# Mutating a minibinder against a putative xylanase/chitin deacetylase

The target is a putative xylanase/chitin deacetylase from Acidobacteriota.

Target sequence: MNALFDVGVGAAAVGLLAGGYAYAANWPTSQIFGRTLIAGPDSTDGTHTVALTYDDGPSPRNTSALLDLLAEHRAHATFFLIGEHVRKHPELARRVVAGGHAIGNHTTMHPNLRKKSDARVREELTACQKTIEDTLGVSPVLFRPPYGARRPGVLRIARSLGLTPVMWNVTAHDWGTIGATAIQARVDKGLHANAKRCVASNVLLHDASHLDGAEPASRADTLIVTRTLLERDGLRFVTPLAWLEQSNRAL

Starting binder: MKELYDLVERLAKKYEVDPYYIIGMMLFFYFMEALEKAIDGDDDSIDDFKEDFEYFVKEYFAN

In silico complex, binder last:
Amino acid sequence: MNALFDVGVGAAAVGLLAGGYAYAANWPTSQIFGRTLIAGPDSTDGTHTVALTYDDGPSPRNTSALLDLLAEHRAHATFFLIGEHVRKHPELARRVVAGGHAIGNHTTMHPNLRKKSDARVREELTACQKTIEDTLGVSPVLFRPPYGARRPGVLRIARSLGLTPVMWNVTAHDWGTIGATAIQARVDKGLHANAKRCVASNVLLHDASHLDGAEPASRADTLIVTRTLLERDGLRFVTPLAWLEQSNRAL
Amino acid sequence: MKELYDLVERLAKKYEVDPYYIIGMMLFFYFMEALEKAIDGDDDSIDDFKEDFEYFVKEYFAN
């Protein structure tokens, strides 16, 4: 073997190991690094059970419009809030609670927790928890890691704080530029796959971005997809709180 | 496949790694996708695969 061939094989082997680690740390449904709540069983009455979940809010333009849409359909969703966004937009965050939606902890500054010390992870979660409690008068019991990124220590720390780590099993890709039609097709594929497996759907969407500057990005495509789902026959909307007892049982 | 090769080169350049590093990640990702298809059924296009793989790599390298 010449040296160039050996270097290429070595890089591929390291890449394969990186792929395995990325699966354990980032793949939405992986349980390799510890248990996370994904979804419960589907309903038995012919409807498909869906949790609509929105990360990164609140955002004045996007979250306001989403809350109006959900209220119009008398639907409840789940919001994983960034602590700094709650601090900056406390009145909007209060509207989320007043609308009867579930609340989750999405850290204070949205760091990649996989890359942080246990002390920094604890600080991010406890500071976010305190901000939500002080501002909104509620204590979240749900947590979603930024980027879905986790390691065993992250999950252990979250649980020690009374937070259940929540992932998802339908990825909409609504943060991108693929458009509402493509986002809807991805969501529909995920819903169909989960219904075939008799499991409920936990749909990852976004009403904000952790990278928003002075001009928050539009989430118009997210709103279009949300409206389509809310108007669809045969869906039943829940929050992941409905699944906590099942997650706490070992079956 | 020319489209997958172009994706590999673009990601390798973006993340400053050897193209074979990206190929190794893609092999793992493809294996997991194939396993899920065998369990859940199939139906991905090449474009869906490319987008999903790029996201997988992006999240791995995210700060």

Every structure and outcome here is a computed prediction, untested by experiment.

## F to Y at position 28, Y to Q at position 60

With these mutations, does the binder become less sticky toward the target?

Yes, it is predicted to be less sticky than the start. Binder F28 originally rests against target L16, G19, G20 and Y23, and binder Y60 against target A18, Y21 and A22. The variant cannot be placed reliably, perhaps because more polar side chains suit this largely nonpolar helix poorly.

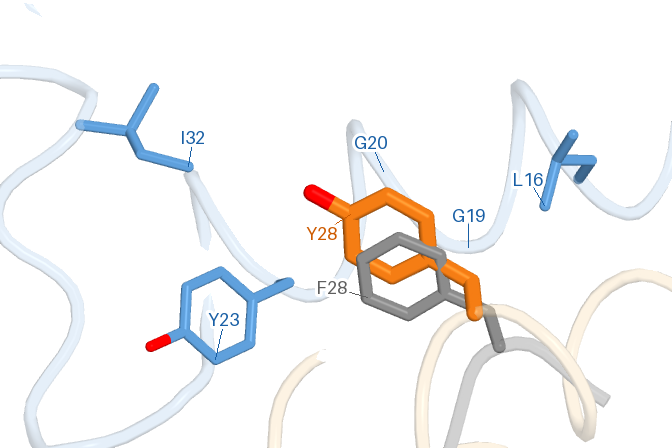
F to Y at position 28 beside target L16, G19, G20 and Y23, with the old side chain gray, the new orange and the target blue. Throughout, dashed lines are the polar contacts of just the one model drawn; the description keeps to bonds found in a majority of the models.

## D to E at position 48, Y to F at position 55

How would you characterise this pair's impact on the bound state?

The modelled bound state is destabilised. In the start, binder D48 forms salt bridges with target R186 and K189, while binder Y55 meets target H173 and W175. Charge and aromatic ring survive, yet no dependable binding geometry emerges, so the acid's length or the hydroxyl may matter.

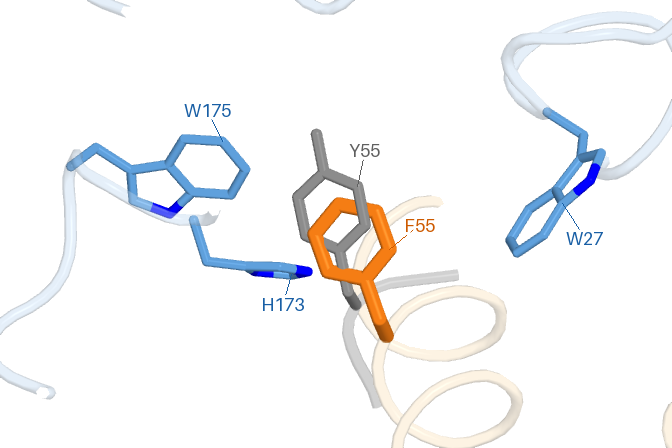
Y to F at position 55, with target W27, H173 and W175.

## D to S at position 43, N to Q at position 63

Are these mutations likely to harm binding?

Yes, they are predicted to be harmful. Binder D43 only grazes target K189, and binder N63 shares a backbone hydrogen bond with target N112, which Q could also make. These contacts do not explain why the variant's placement becomes uncertain.

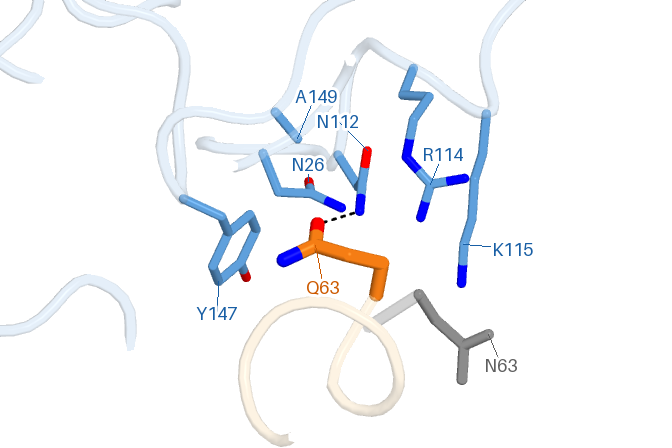
N to Q at position 63, near target N112, R114 and K115.

## D to Q at position 43, E to L at position 59

Does this design become less sticky?

No, it is predicted to be about equally sticky. Binder position 43 still skims target K189. Binder L59 keeps the contact E59 makes with target Y147 and adds target N26, suggesting that the charge is dispensable. The start remains the best design so far.

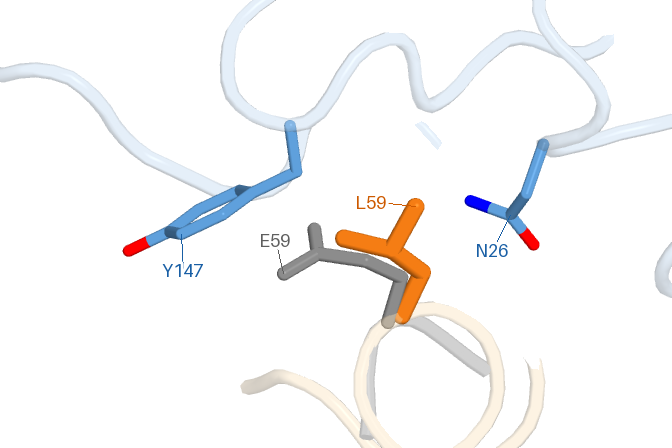
E to L at position 59, with target N26 and Y147.

## Y to E at position 21, Y to F at position 60

How do these mutations affect the bound state?

It is predicted to be destabilised, with no clear fit. Binder Y21 originally covers target V14, G15 and A18, a nonpolar patch where burying an acid is probably costly. Removing the hydroxyl from binder Y60 may also contribute.

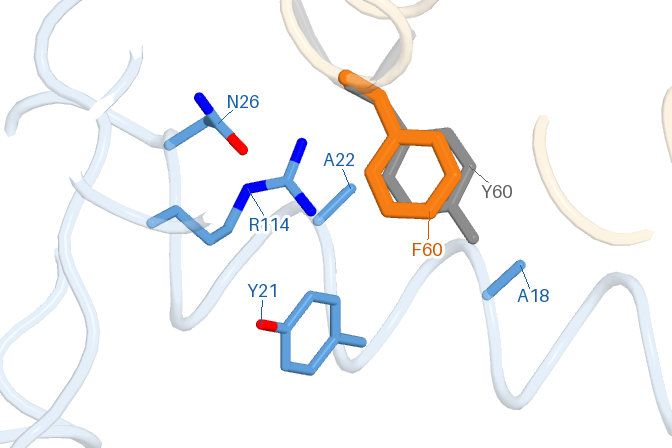
Y to F at position 60, with target A18, Y21, A22 and R114.

## G to T at position 24, Y to F at position 55

Is this pair likely to hurt binding?

Yes, weaker binding is expected, and the binder's placement is unresolved. Binder G24 lightly touches target A12, G15 and L16, where a branched side chain may lack room. However, both designs carrying F55 fare worse, so crowding is only one possibility.

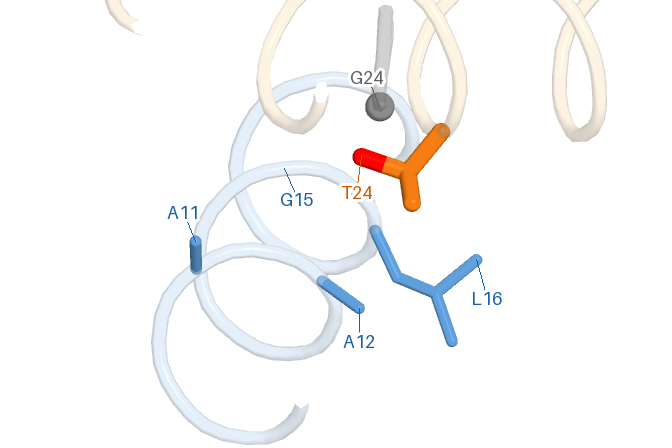
G to T at position 24, facing target A12, G15 and L16.

## V to A at position 8, F to H at position 29

Does the binder lose stickiness with these mutations?

Yes, it is computed to be less sticky, without a trustworthy bound arrangement. Binder F29 leans on target W27, which may prefer a hydrophobic ring to the more polar H. Binder V8 has no lasting target contact, though shrinking it could loosen the binder's own fold.

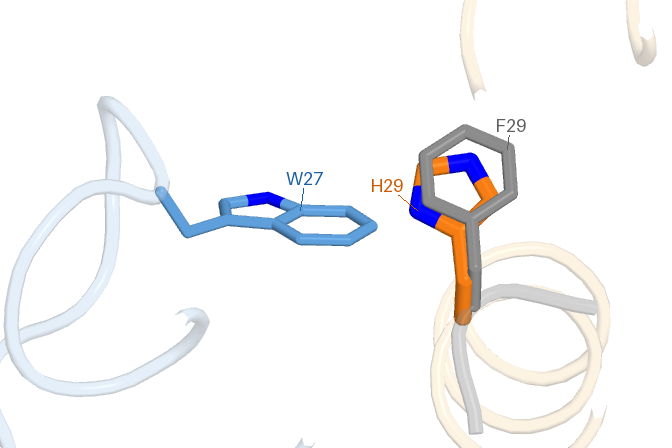
F to H at position 29, beside target W27.

## D to Y at position 48, N to Y at position 63

What happens to the bound state here?

It is destabilised in the prediction, and the new contacts are uncertain. Binder Y48 cannot replace the salt bridges from D48 to target R186 and K189. A bulky ring at binder position 63 might also disturb the backbone bond to target N112.

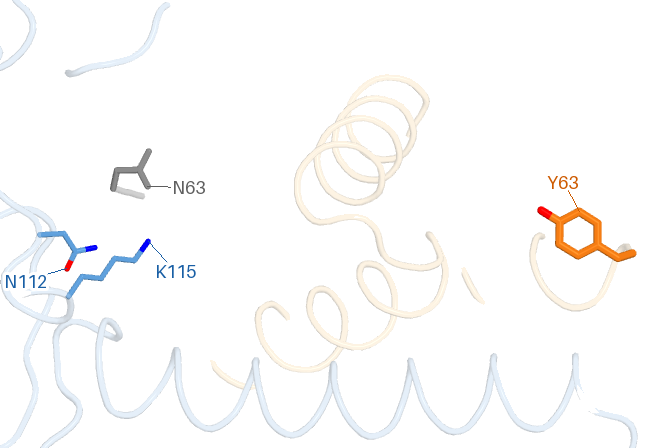
N to Y at position 63, overlaid on the earlier design's pose near target N112 and K115.

## M to E at position 32, D to N at position 43

Is binding likely to suffer in this design?

Yes, harm is predicted, and no convincing complex forms. Binder M32 lies against target Y23 and W27, rings that probably favor a flexible nonpolar neighbor over an acid. Binder D43 hardly reaches target K189, but its mutation cannot be ruled out.

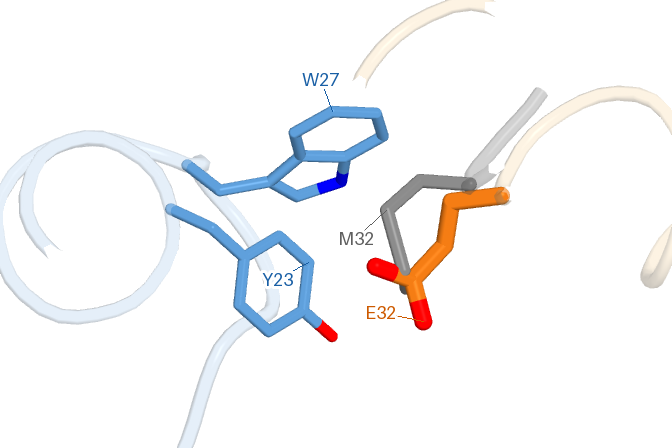
M to E at position 32, overlaid on the earlier design's pose beside target Y23 and W27.

## F to Q at position 28, F to I at position 29

Does this pair make the binder less sticky?

Yes, predicted stickiness falls below that of the start. Binder F28 covers target G19 and G20, and binder F29 meets target W27. Glycines leave room for a flat ring to approach the helix, and losing both rings may explain why the variant finds no settled position.

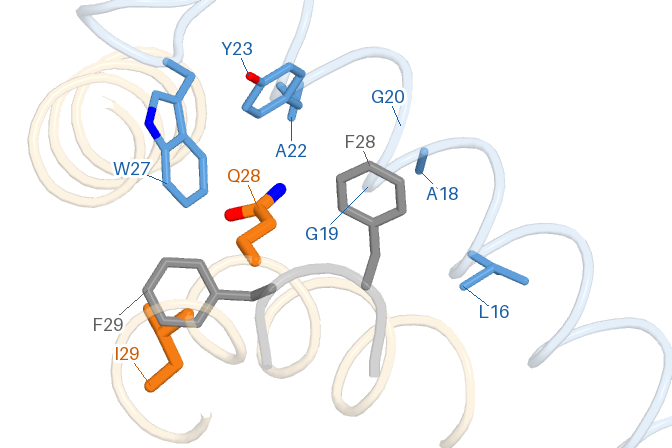
F to Q at position 28 and F to I at position 29, overlaid on the earlier design's pose near target G19, G20, Y23 and W27.

## F to L at position 56, E to S at position 59

How would you describe the effect on the bound state?

The modelled bound state is stabilised, making this the best design so far, and both mutations carry forward. Binder L56 retains target A22 and W27 while trading G19 for N26. Binder S59 leaves target Y147 for N26, gaining a hydrogen bond involving the backbone.

Binder D52 and Y55 also gain contact with target W27, although binder D44 loses its salt bridge to target K189. The smaller side chains may let this helix settle better, but neither earns the credit alone.

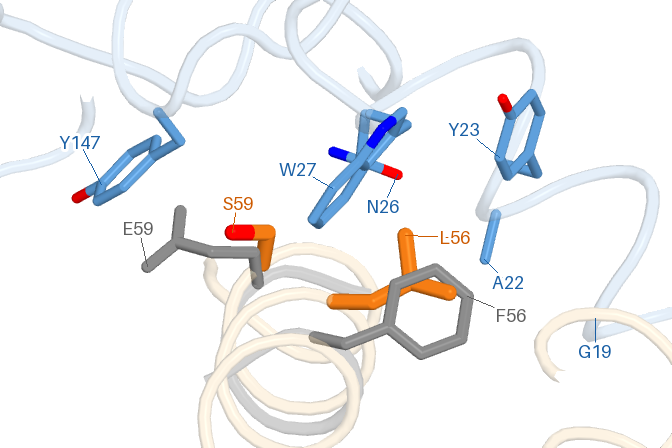
F to L at position 56 and E to S at position 59, with target A22, N26, W27 and Y147.

## Y to F at position 21, L to F at position 56

Are these mutations likely to be harmful?

No, they are predicted to be roughly neutral against the best design so far, and neither is kept. Binder F21 still covers target V14, G15 and A18, suggesting the hydroxyl is unnecessary. Binder F56 regains target G19 and loses N26, so L may not be essential there.

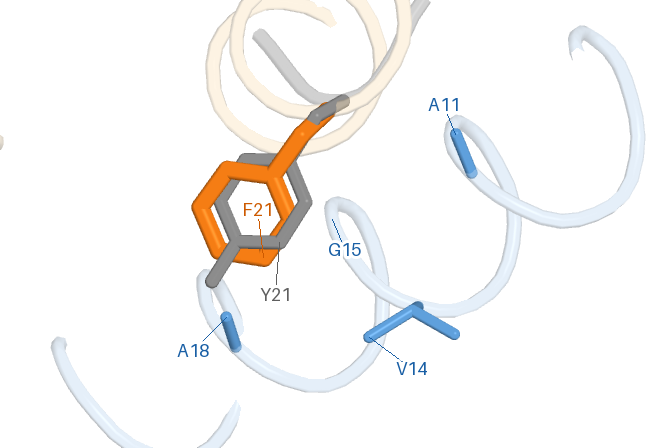
Y to F at position 21, against target V14, G15 and A18.

## D to N at position 40, L to M at position 56

Is the binder less sticky with this pair?

No, its computed stickiness is about the same, and the pair is set aside. Binder N40 touches target R197 as D40 does. Binder M56 keeps only target A22, but restored salt bridges from binder D44 and D48 to target K189 and R186 may compensate.

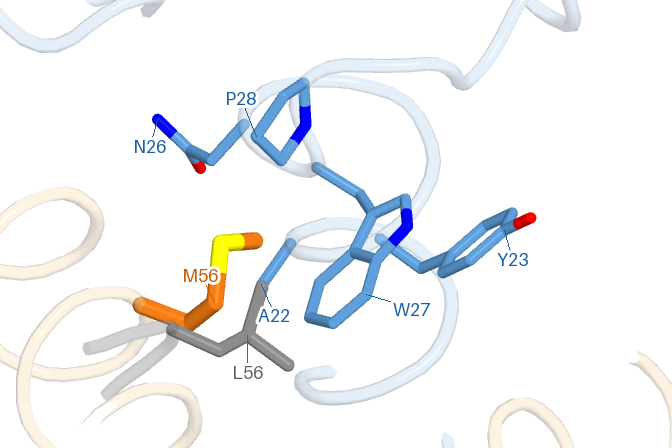
L to M at position 56, near target A22, N26 and W27.

## A to T at position 34, Y to F at position 60

How does the bound state respond?

It is predicted to be destabilised, so neither mutation stays. Binder F60 preserves the contacts with target Y21, A22 and R114, while position 34 has no persistent target contact before or after. Binder E51 stops resting against target R186, but the contacts otherwise explain little.

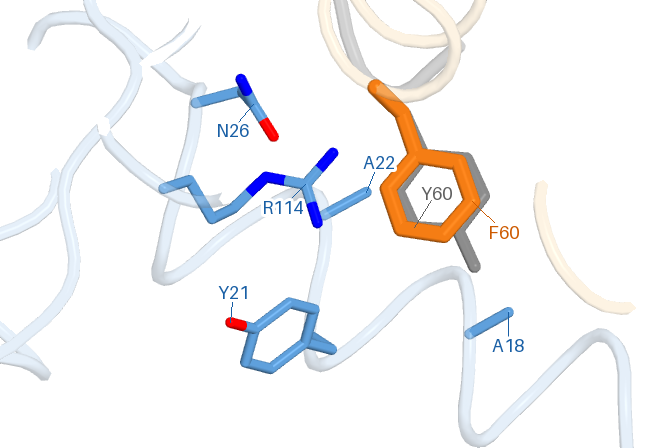
Y to F at position 60, beside target Y21, A22 and R114.

## E to R at position 33, D to N at position 40

Is this combination likely to harm binding?

No, a large benefit is predicted, and both mutations are kept. Binder E33 brushes target W27, whereas R33 has no consistent target partner. Binder position 40 stays against target R197. Elsewhere, binder F61 gains a backbone hydrogen bond with target K115, and binder Y55 leaves target W27.

These contacts hardly explain so large a gain. Reduced repulsion within the acidic binder is one possibility. N40 also appears in an earlier neutral pair, which hints at a role for R33 without isolating it.

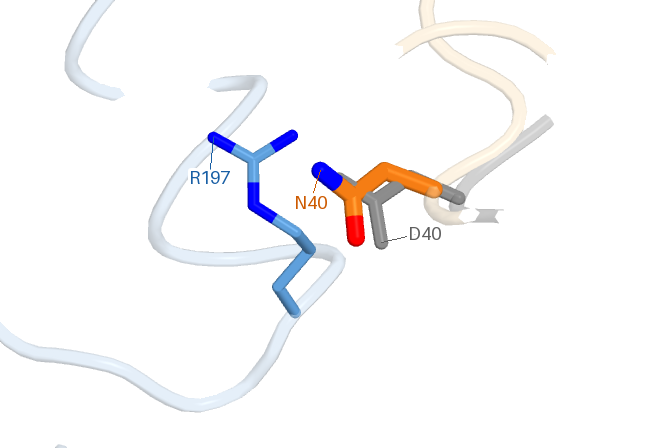
D to N at position 40, beside target R197.

## What the target wants from a binder

The best design overall carries R33, N40, L56 and S59, and is predicted to bind far better than the start.

Final binder: MKELYDLVERLAKKYEVDPYYIIGMMLFFYFMRALEKAINGDDDSIDDFKEDFEYLVKSYFAN

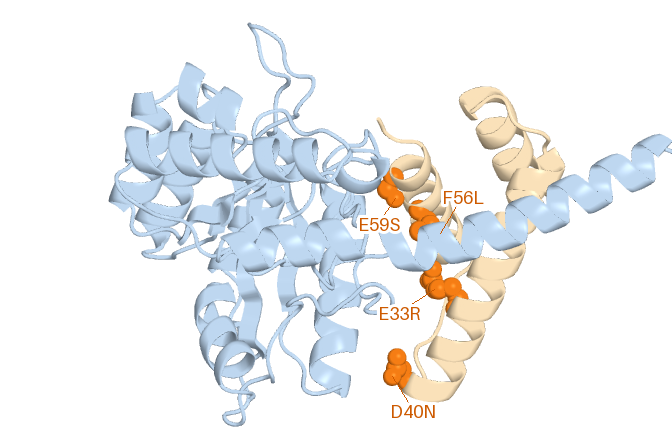
The final complex, with the target pale blue, the binder pale orange and side chains that differ from the start as orange spheres.

The predictions favor aromatic rings at binder positions 21, 28, 29 and 60, with nonpolar M32, along the target stretch from V14 to W27. Binder Y20 and M25, never mutated, extend that surface. Acidic binder D48 and E51 pair with target K189 and R186, while binder Y55 meets target W168 and W175 and hydrogen bonds to the backbone of target Y147.

They also favor two pairs on the binder: the smaller L56 with S59 near target N26, and R33 with N40 in place of acids. Mutations to avoid, each seen only alongside another, include acids at 21 or 32, more polar residues at 28 or 29, added bulk at 24, and the tested replacements of D48, Y55, Y60 and N63.